# Redesigning a minibinder against an archaeal glutamine amidotransferase domain

The target was a glutamine amidotransferase domain-containing protein from Archaea.

Target sequence: MILIVSTCKDPLSEYEFVKPLERIVQKCCEEYTVVSYREIKEGVWDKIIITGTALKDFDYIKYIKNFLWLQESYIPVLGICAGSQIITKIFGGKLEDYLIIGRKKVEIMKENPLVPMEKIYSYFITSKVPRLNKRFEIIGKLNGIPVFFSVKYTRIYGVVFHPEVFNENLIINFVKRL

Starting binder: VGKAKRKRRLKKKLKPLEKESRALMRILDALEKQLKTASPKGKKRTKRKIRKALKEFIAVIRELFETDEEIDAI

A model of the two together, with the target as the first chain:
């Protein structure tokens, strides 16, 4: 059972940020359930995907406490955009204002189970980027900005971009390989 | 001074701890699969085993982070 955590305040945003993930998980022949960022609580799942949301939707930040249990978890997690911001904050990183919109080339700097060690393309819709600390490993950068990272010694990954919009193989590999 | 020797000793600690953390992750994954097919009684037993293995995993991860912090302070 894969848990998909919606960060969308507006249910209409879920058509853009949640439905594509449901389709990808279905293509992988995996069972899933969707819960809201407001209602997520500690549990046991095969994997967790935390979605992105609309560019000006920041309501999920009020509910960071609902995610603190991930600090003491073994479950593989993929945080996408807003989801990566949640992961950044709960492991002691900070968020900085910086606008990135559009299809961009990301330089992959470390071996990882999700994408090859080469430049990849994905779609950005964000007004915030992470400022990471030593609890994180930086996997990929855009113009020196960390946009793909993991929490050291865990299977917790964050991407600032939206692979569900462009580069769905990253998500397929997360579902199948972790 | 002995900084290089201390740093080398601390870095030697990381490898066995990293291996232990990965082994515990595999144990936890196997227990999760068992939980899916367990009877109601078996679910209680399996959840207890998960909790025990998770406590061990968290302790290993904490020691890894503490060791990294010690290395950085040198």
């Amino acid at each position: 059972m894969i848990l998909i955590v919606s960060t969308c305040k507006d249910p209409l945003s879920e058509y853009e940020f949640v439905k594509p993930l449901e389709r990808i998980v279905q293509k992988c022949c995996e069972e899933y359930t969707v819960v809201s960022y407001r209602e997520i609580k500690e549990g046991v799942w095969d994997k967790i995907i935390i979605t992105g949301t609309a560019l000006k939707d920041f309501d999920y930040i009020k509910y960071i406490k609902n995610f603190l249990w991930l600090q003491e978890s073994y479950i593989p997690v993929l945080g996408i955009c807003a989801g990566s911001q949640i992961i950044t904050k709960i492991f002691g990183g900070k968020l900085e204002d910086y606008l990135i919109i559009g299809r961009k080339k990301v330089e992959i700097m470390k071996e990882n189970p999700l994408v090859p060690m080469e430049k990849i393309y994905s779609y950005f819709i964000t007004s915030k980027v992470p400022r990471l600390n030593k609890r994180f490993e930086i996997i990929g950068k855009l113009n020196g900005i960390p946009v793909f990272f993991s929490v050291k010694y865990t299977r917790i990954y964050g991407v600032v971009f939206h692979p569900e919009v462009f580069n769905e193989n990253l998500i397929i590999n997360f579902v199948k390989r972790l | 001074v002995g900084k290089a020797k201390r740093k080398r000793r601390l870095k030697k600690k990381l490898k066995p701890l990293e291996k232990e953390s990965r082994a515990l992750m595999r144990i936890l994954d196997a227990l999760e699969k068992q939980l899916k097919t367990a009877s109601p009684k078996g679910k209680k037993r399996t959840k207890r085993k998960i909790r025990k293995a998770l406590k061990e995993f968290i302790a290993v991860i904490r020691e890894l982070f503490e060791t990294d912090e010690e290395i950085d302070a040198i």

All structures and binding effects described here were inferred by computation, and none was measured.

## 1. Ile50 to Met

Changing binder Ile50 to Met produced tighter predicted binding. The isoleucine, on the second helix, had no lasting contact with the target, whereas methionine just reached target Tyr74. Its longer, more flexible side chain may have helped cover the ring, though so light a contact is a thin explanation. This candidate became the parent sequence.

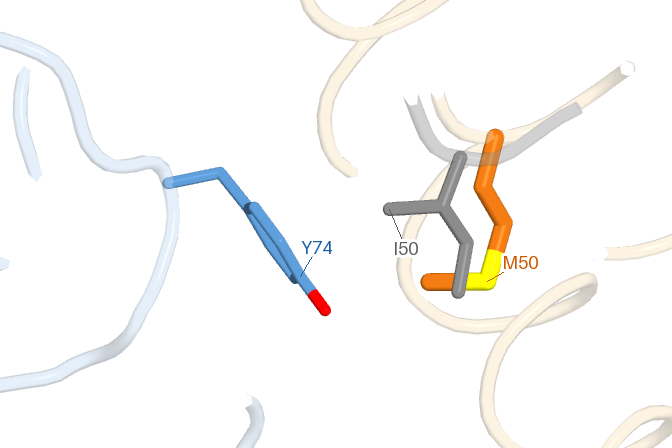
Ile50 to Met beside target Tyr74, with the old side chain gray, the new one orange and the target blue. Only one of the repeated predictions is pictured each time, with dashes for its possible hydrogen bonds; some don't hold up in repeat predictions, and the text doesn't count them.

## 2. Ser21 to Asn

Ser21 to Asn, on the first helix, weakened predicted binding. The serine had made no stable contact, and asparagine added a hydrogen bond to the backbone of target Tyr153, so the contacts alone did not explain the loss. Perhaps the bond did not repay the cost of stripping water from the amide. Ser21 stayed.

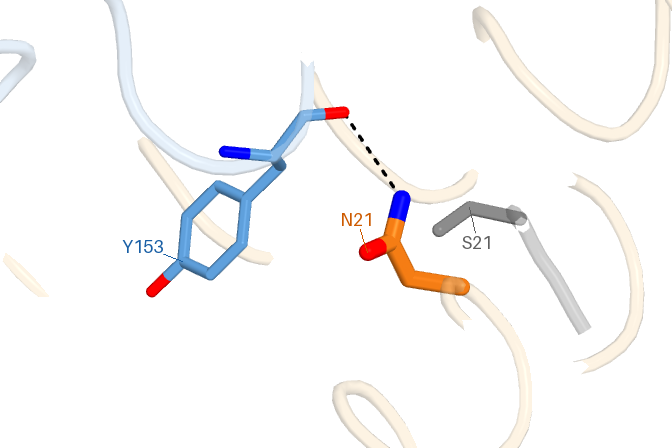
Ser21 to Asn, with target Tyr153.

## 3. Leu28 to Val

After Leu28 to Val, predicted affinity was much reduced. Leucine had reached from the first helix to lie against target Tyr74, and with valine the binder could not be placed reliably. Valine is shorter and less comfortable in a helix, and either property could have undermined this packing. Leucine was retained.

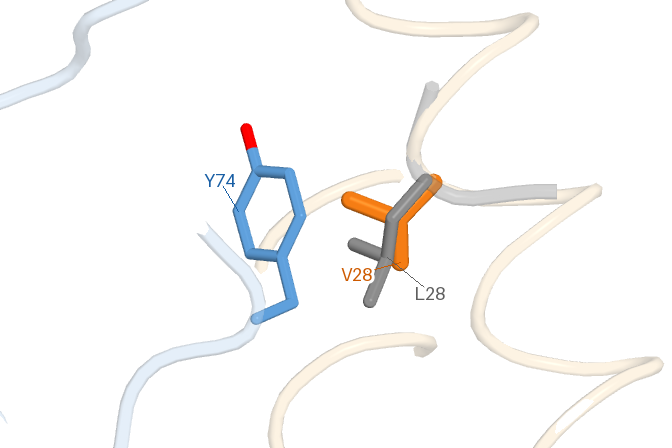
Leu28 to Val near target Tyr74, superimposed on the parent's pose.

## 4. Glu69 to Arg

Glu69 to Arg was predicted to make a far worse binder. The glutamate, on the second helix, had formed a salt bridge with target Arg135, and the candidate yielded no trustworthy bound structure. Reversing the charge presumably turned attraction into repulsion, and the substitution was dropped.

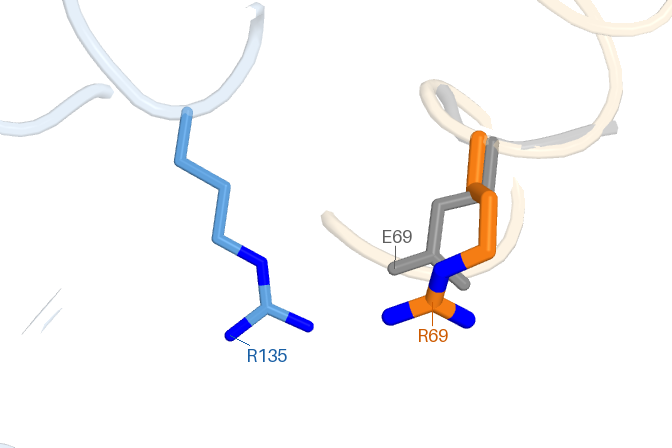
Glu69 to Arg near target Arg135, overlaid on the parent's pose.

## 5. Asp72 to Ala

Binder Asp72 to Ala produced essentially unaltered binding in the prediction. The aspartate, near the end of the second helix, had rested against target Lys134, which alanine only grazed. This peripheral contact apparently contributed little. The parent sequence was kept.

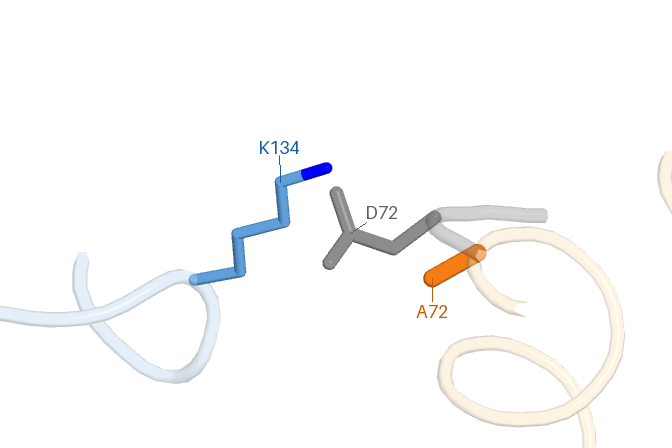
Binder Asp72 to Ala, with target Lys134.

## 6. Met25 to Thr, Lys36 to Asn and Ile61 to Phe

Together, Met25 to Thr, Lys36 to Asn and Ile61 to Phe greatly weakened predicted binding. In the parent, Met25 lay along target Arg155, Lys36 formed a salt bridge with target Asp46, and Ile61 sat against target Tyr153. The candidate had no dependable placement and was discarded. Shorter reach, lost charge or a crowding phenyl ring could each have contributed, but their effects could not be separated.

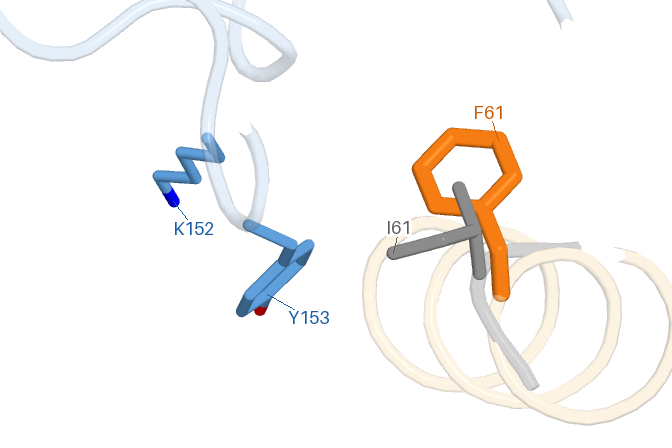
Ile61 to Phe near target Lys152 and Tyr153, superimposed on the parent's pose.

## 7. Phe65 to Ala

Following Phe65 to Ala, computed affinity was about the same. The ring, on the second helix, had leaned on target Arg135 and Tyr153, while alanine scarcely reached either. That so large a truncation was tolerated suggested that phenylalanine gained little from this site. The parent sequence stood.

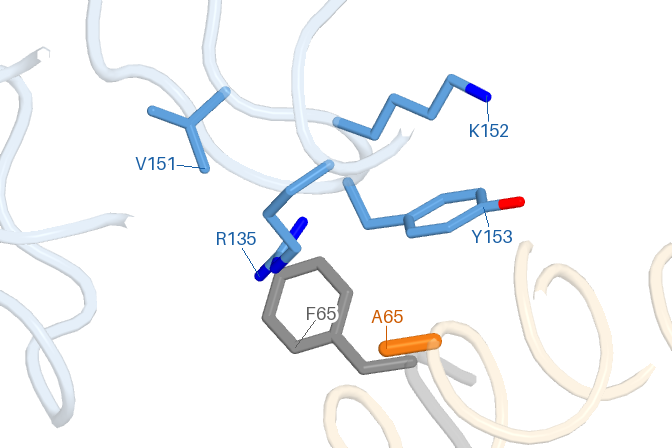
Phe65 to Ala, with target Arg135, Val151, Lys152 and Tyr153.

## 8. Phe65 to Trp

Phe65 to Trp was predicted to make a better binder. Tryptophan kept the contacts with target Arg135 and Tyr153, extended to target Phe91 and Val151, and hydrogen-bonded to the backbone of target Lys152. Elsewhere, binder Leu54 settled against target Ser73.

The indole probably suited the site because it offers both a broader nonpolar face and an NH donor that phenylalanine lacks. A position indifferent to alanine could thus still be improved. This candidate became the parent sequence.

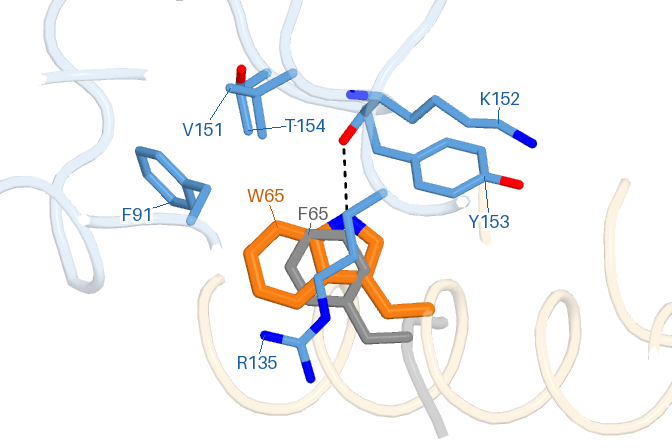
Phe65 to Trp among target Phe91, Arg135, Val151, Lys152 and Tyr153.

## 9. Met25 to Gln, Leu54 to Asn and Trp65 to Gln

Met25 to Gln, Leu54 to Asn and Trp65 to Gln jointly produced much weaker predicted binding. Gln25 still lay against target Arg155. Leu54 had contacted target Ser73 and Tyr74; asparagine stayed against the tyrosine and hydrogen-bonded to the target backbone at Glu72 and Tyr74. Gln65 merely brushed target Arg135 and Tyr153, giving up the indole's other contacts.

Binder Glu32 also lost its hydrogen bond to target Tyr74 and moved against target Asp46, while binder Ile58 picked up target Ser73. The new polar bonds seemingly could not replace the lost nonpolar packing, although no single substitution could be blamed. None was kept.

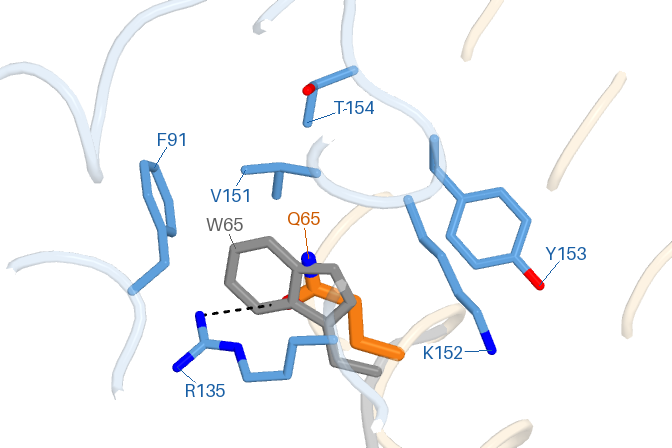
Trp65 to Gln among target Phe91, Arg135, Val151, Lys152 and Tyr153.

## 10. Lys3 to Ala

Lys3 to Ala left predicted binding about where it was. At the start of the first helix, neither side chain engaged the target in any sustained way, so there was little to gain or lose. Lys3 remained.

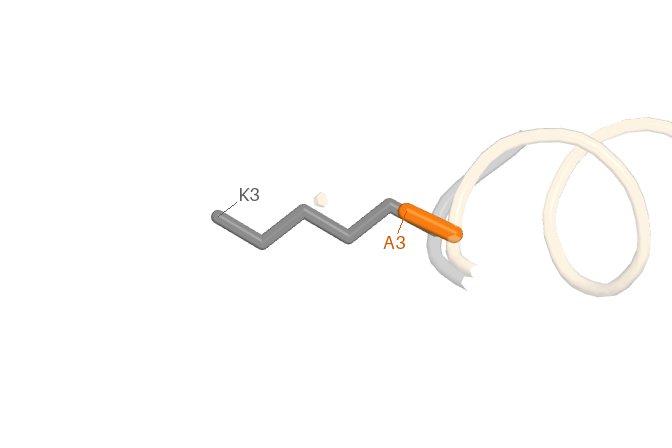
Lys3 to Ala, with no target residue near enough to show.

## 11. Ile58 to Thr

With Ile58 to Thr, modelled affinity was essentially unchanged. Both side chains sat against target Glu72 from the second helix, and binder Met50 gained a contact with target Val44. Threonine is branched like isoleucine and apparently served equally well beside this polar residue. The parent sequence was not replaced.

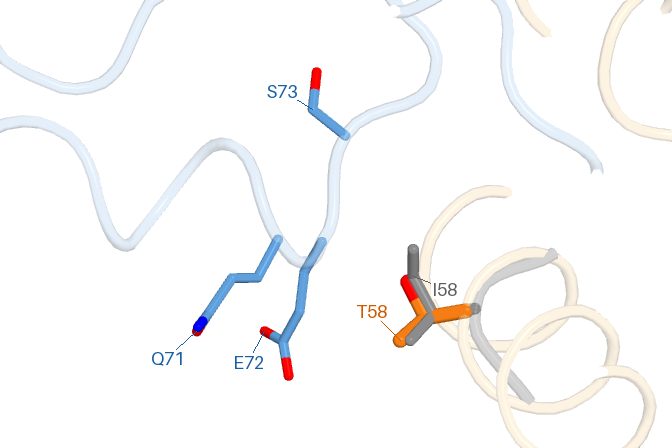
Ile58 to Thr, with target Gln71, Glu72 and Ser73.

## 12. Leu64 to Lys

Leu64 to Lys was predicted to make a much poorer binder. Lysine still touched target Tyr153 from the second helix, as leucine had, but binder Glu18 lost its own contact with that ring. The charge may have been costly to bury, or may have drawn Glu18 away. Leu64 stayed.

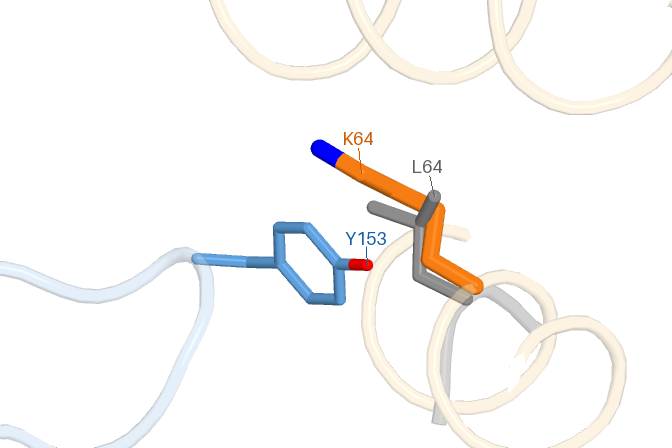
Leu64 to Lys beside target Tyr153.

## 13. Glu18 to Met

Glu18 to Met produced no appreciable change in predicted binding. From the first helix, methionine rested on target Tyr153 just as glutamate had. The contact therefore seemed to depend on the side chain's carbon atoms more than its charge. Glutamate was retained.

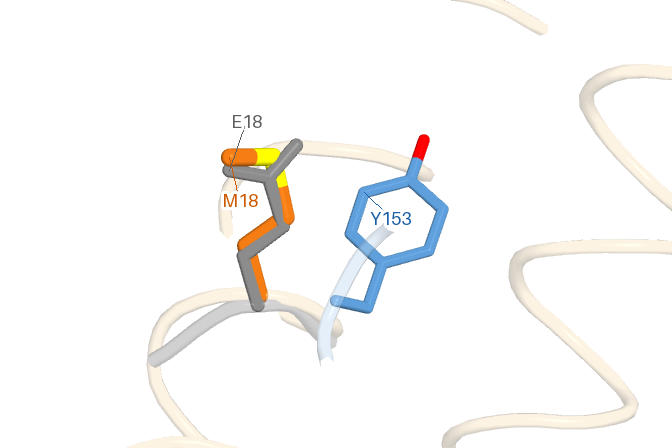
Glu18 to Met beside target Tyr153.

## 14. Met25 to Ile, Ile58 to Thr and Ile61 to Val

The combination of Met25 to Ile, Ile58 to Thr and Ile61 to Val strengthened predicted binding. Each position kept its target partner, respectively Arg155, Glu72 and Tyr153, so the contacts offered no clear explanation. Compact, branched side chains may simply have fitted more snugly. Thr58 had been neutral alone, which pointed to the other substitutions or to a joint effect. All three entered the parent sequence.

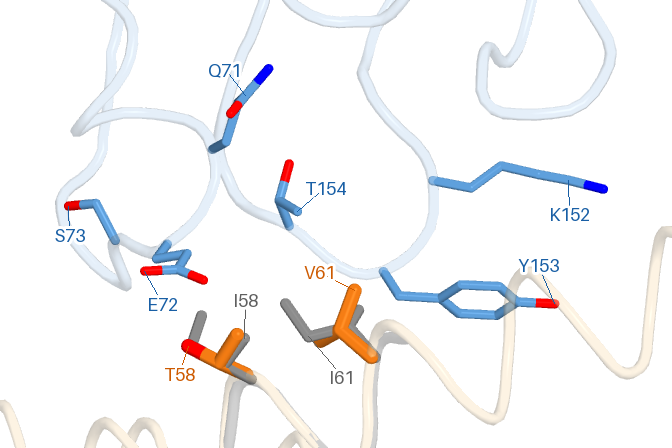
Ile61 to Val and Ile58 to Thr, with target Gln71 through Ser73 and Lys152 through Thr154.

## 15. Leu54 to Thr

Predicted affinity after Leu54 to Thr was about the same. Leucine, on the second helix, had pressed against target Ser73 and Tyr74, whereas threonine only skimmed these and target Glu72. Binder Thr58 gained a hydrogen bond to that glutamate, and binder Glu32 shifted from target Val44 to Asp46. Gains and losses may have cancelled, and Leu54 was kept.

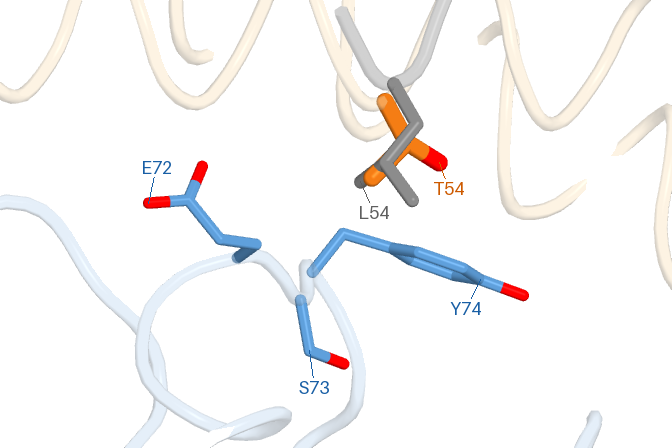
Leu54 to Thr, with target Glu72, Ser73 and Tyr74.

## 16. Phe57 to Asn

Phe57 to Asn was predicted to make a far worse binder. The phenyl ring had projected from the second helix onto target Tyr74, and without it no convincing complex emerged. A small polar amide presumably could not replace the aromatic packing. The parent sequence stood.

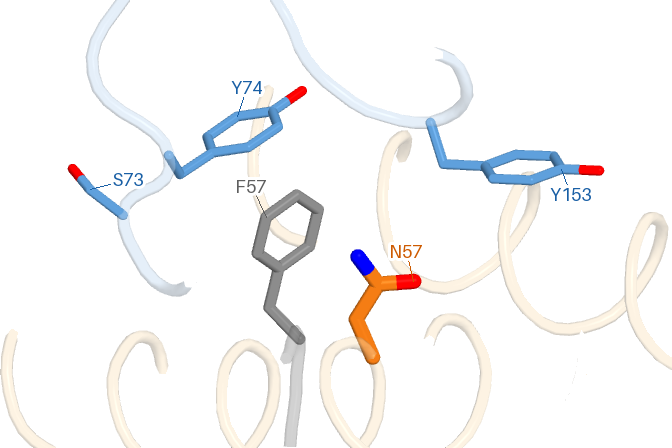
Phe57 to Asn near target Ser73, Tyr74 and Tyr153, overlaid on the parent's pose.

## 17. Arg26 to Ala, Phe57 to Asn and Thr67 to Ile

Arg26 to Ala, Phe57 to Asn and Thr67 to Ile together produced much weaker predicted binding. Binder positions 26 and 67 had no persistent target contact before or after. Asn57 failed to hold target Tyr74, binder Glu32 lost its hydrogen bond to that tyrosine, and binder Trp65 slipped off target Val151. Because Asn57 had been so damaging alone, it was the likely cause. The candidate was dropped.

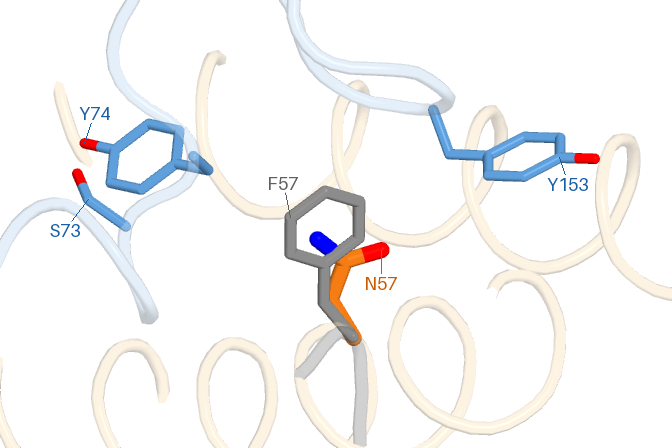
Phe57 to Asn, with target Ser73, Tyr74 and Tyr153.

## 18. Glu18 to Thr, Arg62 to His and Asp68 to Leu

Combining Glu18 to Thr, Arg62 to His and Asp68 to Leu sharply weakened predicted binding. Thr18 preserved the contact with target Tyr153. His62 gave up arginine's salt bridge to target Glu72, only glancing off that residue and its neighbour Gln71. Leu68 still lay against target Tyr153, but could make neither aspartate's hydrogen bond to it nor the salt bridge to target Lys152. The lost polar pairings were a plausible cause, though neither substitution was tested alone. The parent sequence was kept.

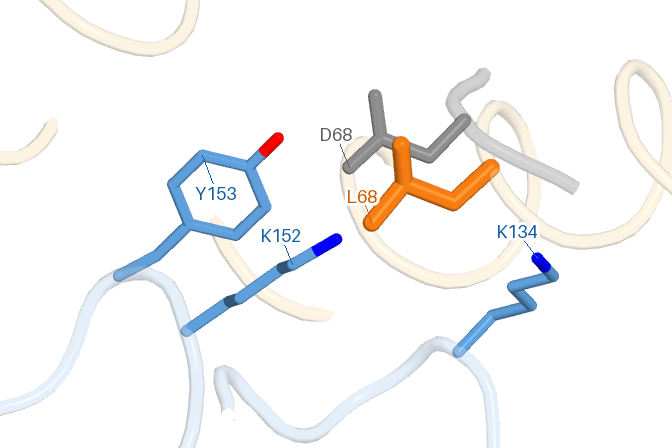
Asp68 to Leu, with target Lys134, Lys152 and Tyr153.

## The final design and what the target favors

The best design was candidate 14, predicted to bind far better than the starting binder. It carried Met25 to Ile, Ile50 to Met, Ile58 to Thr, Ile61 to Val and Phe65 to Trp.

Final binder: VGKAKRKRRLKKKLKPLEKESRALIRILDALEKQLKTASPKGKKRTKRKMRKALKEFTAVVRELWETDEEIDAI

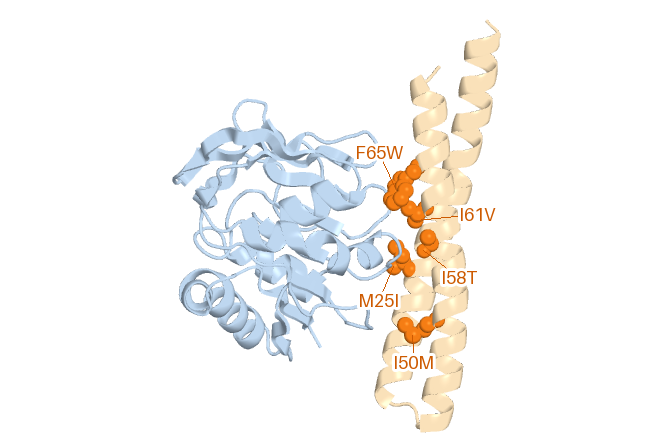
The final complex, with the target pale blue, the binder pale orange and side chains that differ from the start as orange spheres.

The predictions favored nonpolar cover for two tyrosines in the target's loops. Around target Tyr74, that meant leucine's reach at binder position 28 and the phenyl ring at 57, with Met50 adding a contact that extended to target Val44. Around target Tyr153, it meant leucine at binder position 64, an aliphatic residue at 61, and tryptophan at 65, which combined broad packing with a backbone hydrogen bond. Binder Ile25, against target Arg155, was favored in company with Thr58 and Val61.

Complementary charges surrounded these patches. Binder Asp29, Asp68 and Glu69 met target Arg155, Lys152 and Arg135, while binder Lys36 and Arg62 met target Asp46 and Glu72. Of these, only Glu69 was changed on its own, so the case for the others was less direct. Binder positions 3, 18, 54, 58 and 72 tolerated the single substitutions tried.

The predictions argued against shortening binder Leu28, putting a small polar residue at 57, or placing a positive charge at 64 or 69. They also gave no reason to add a hydrogen bond for its own sake, as Asn21 showed; they favored one that came with good packing.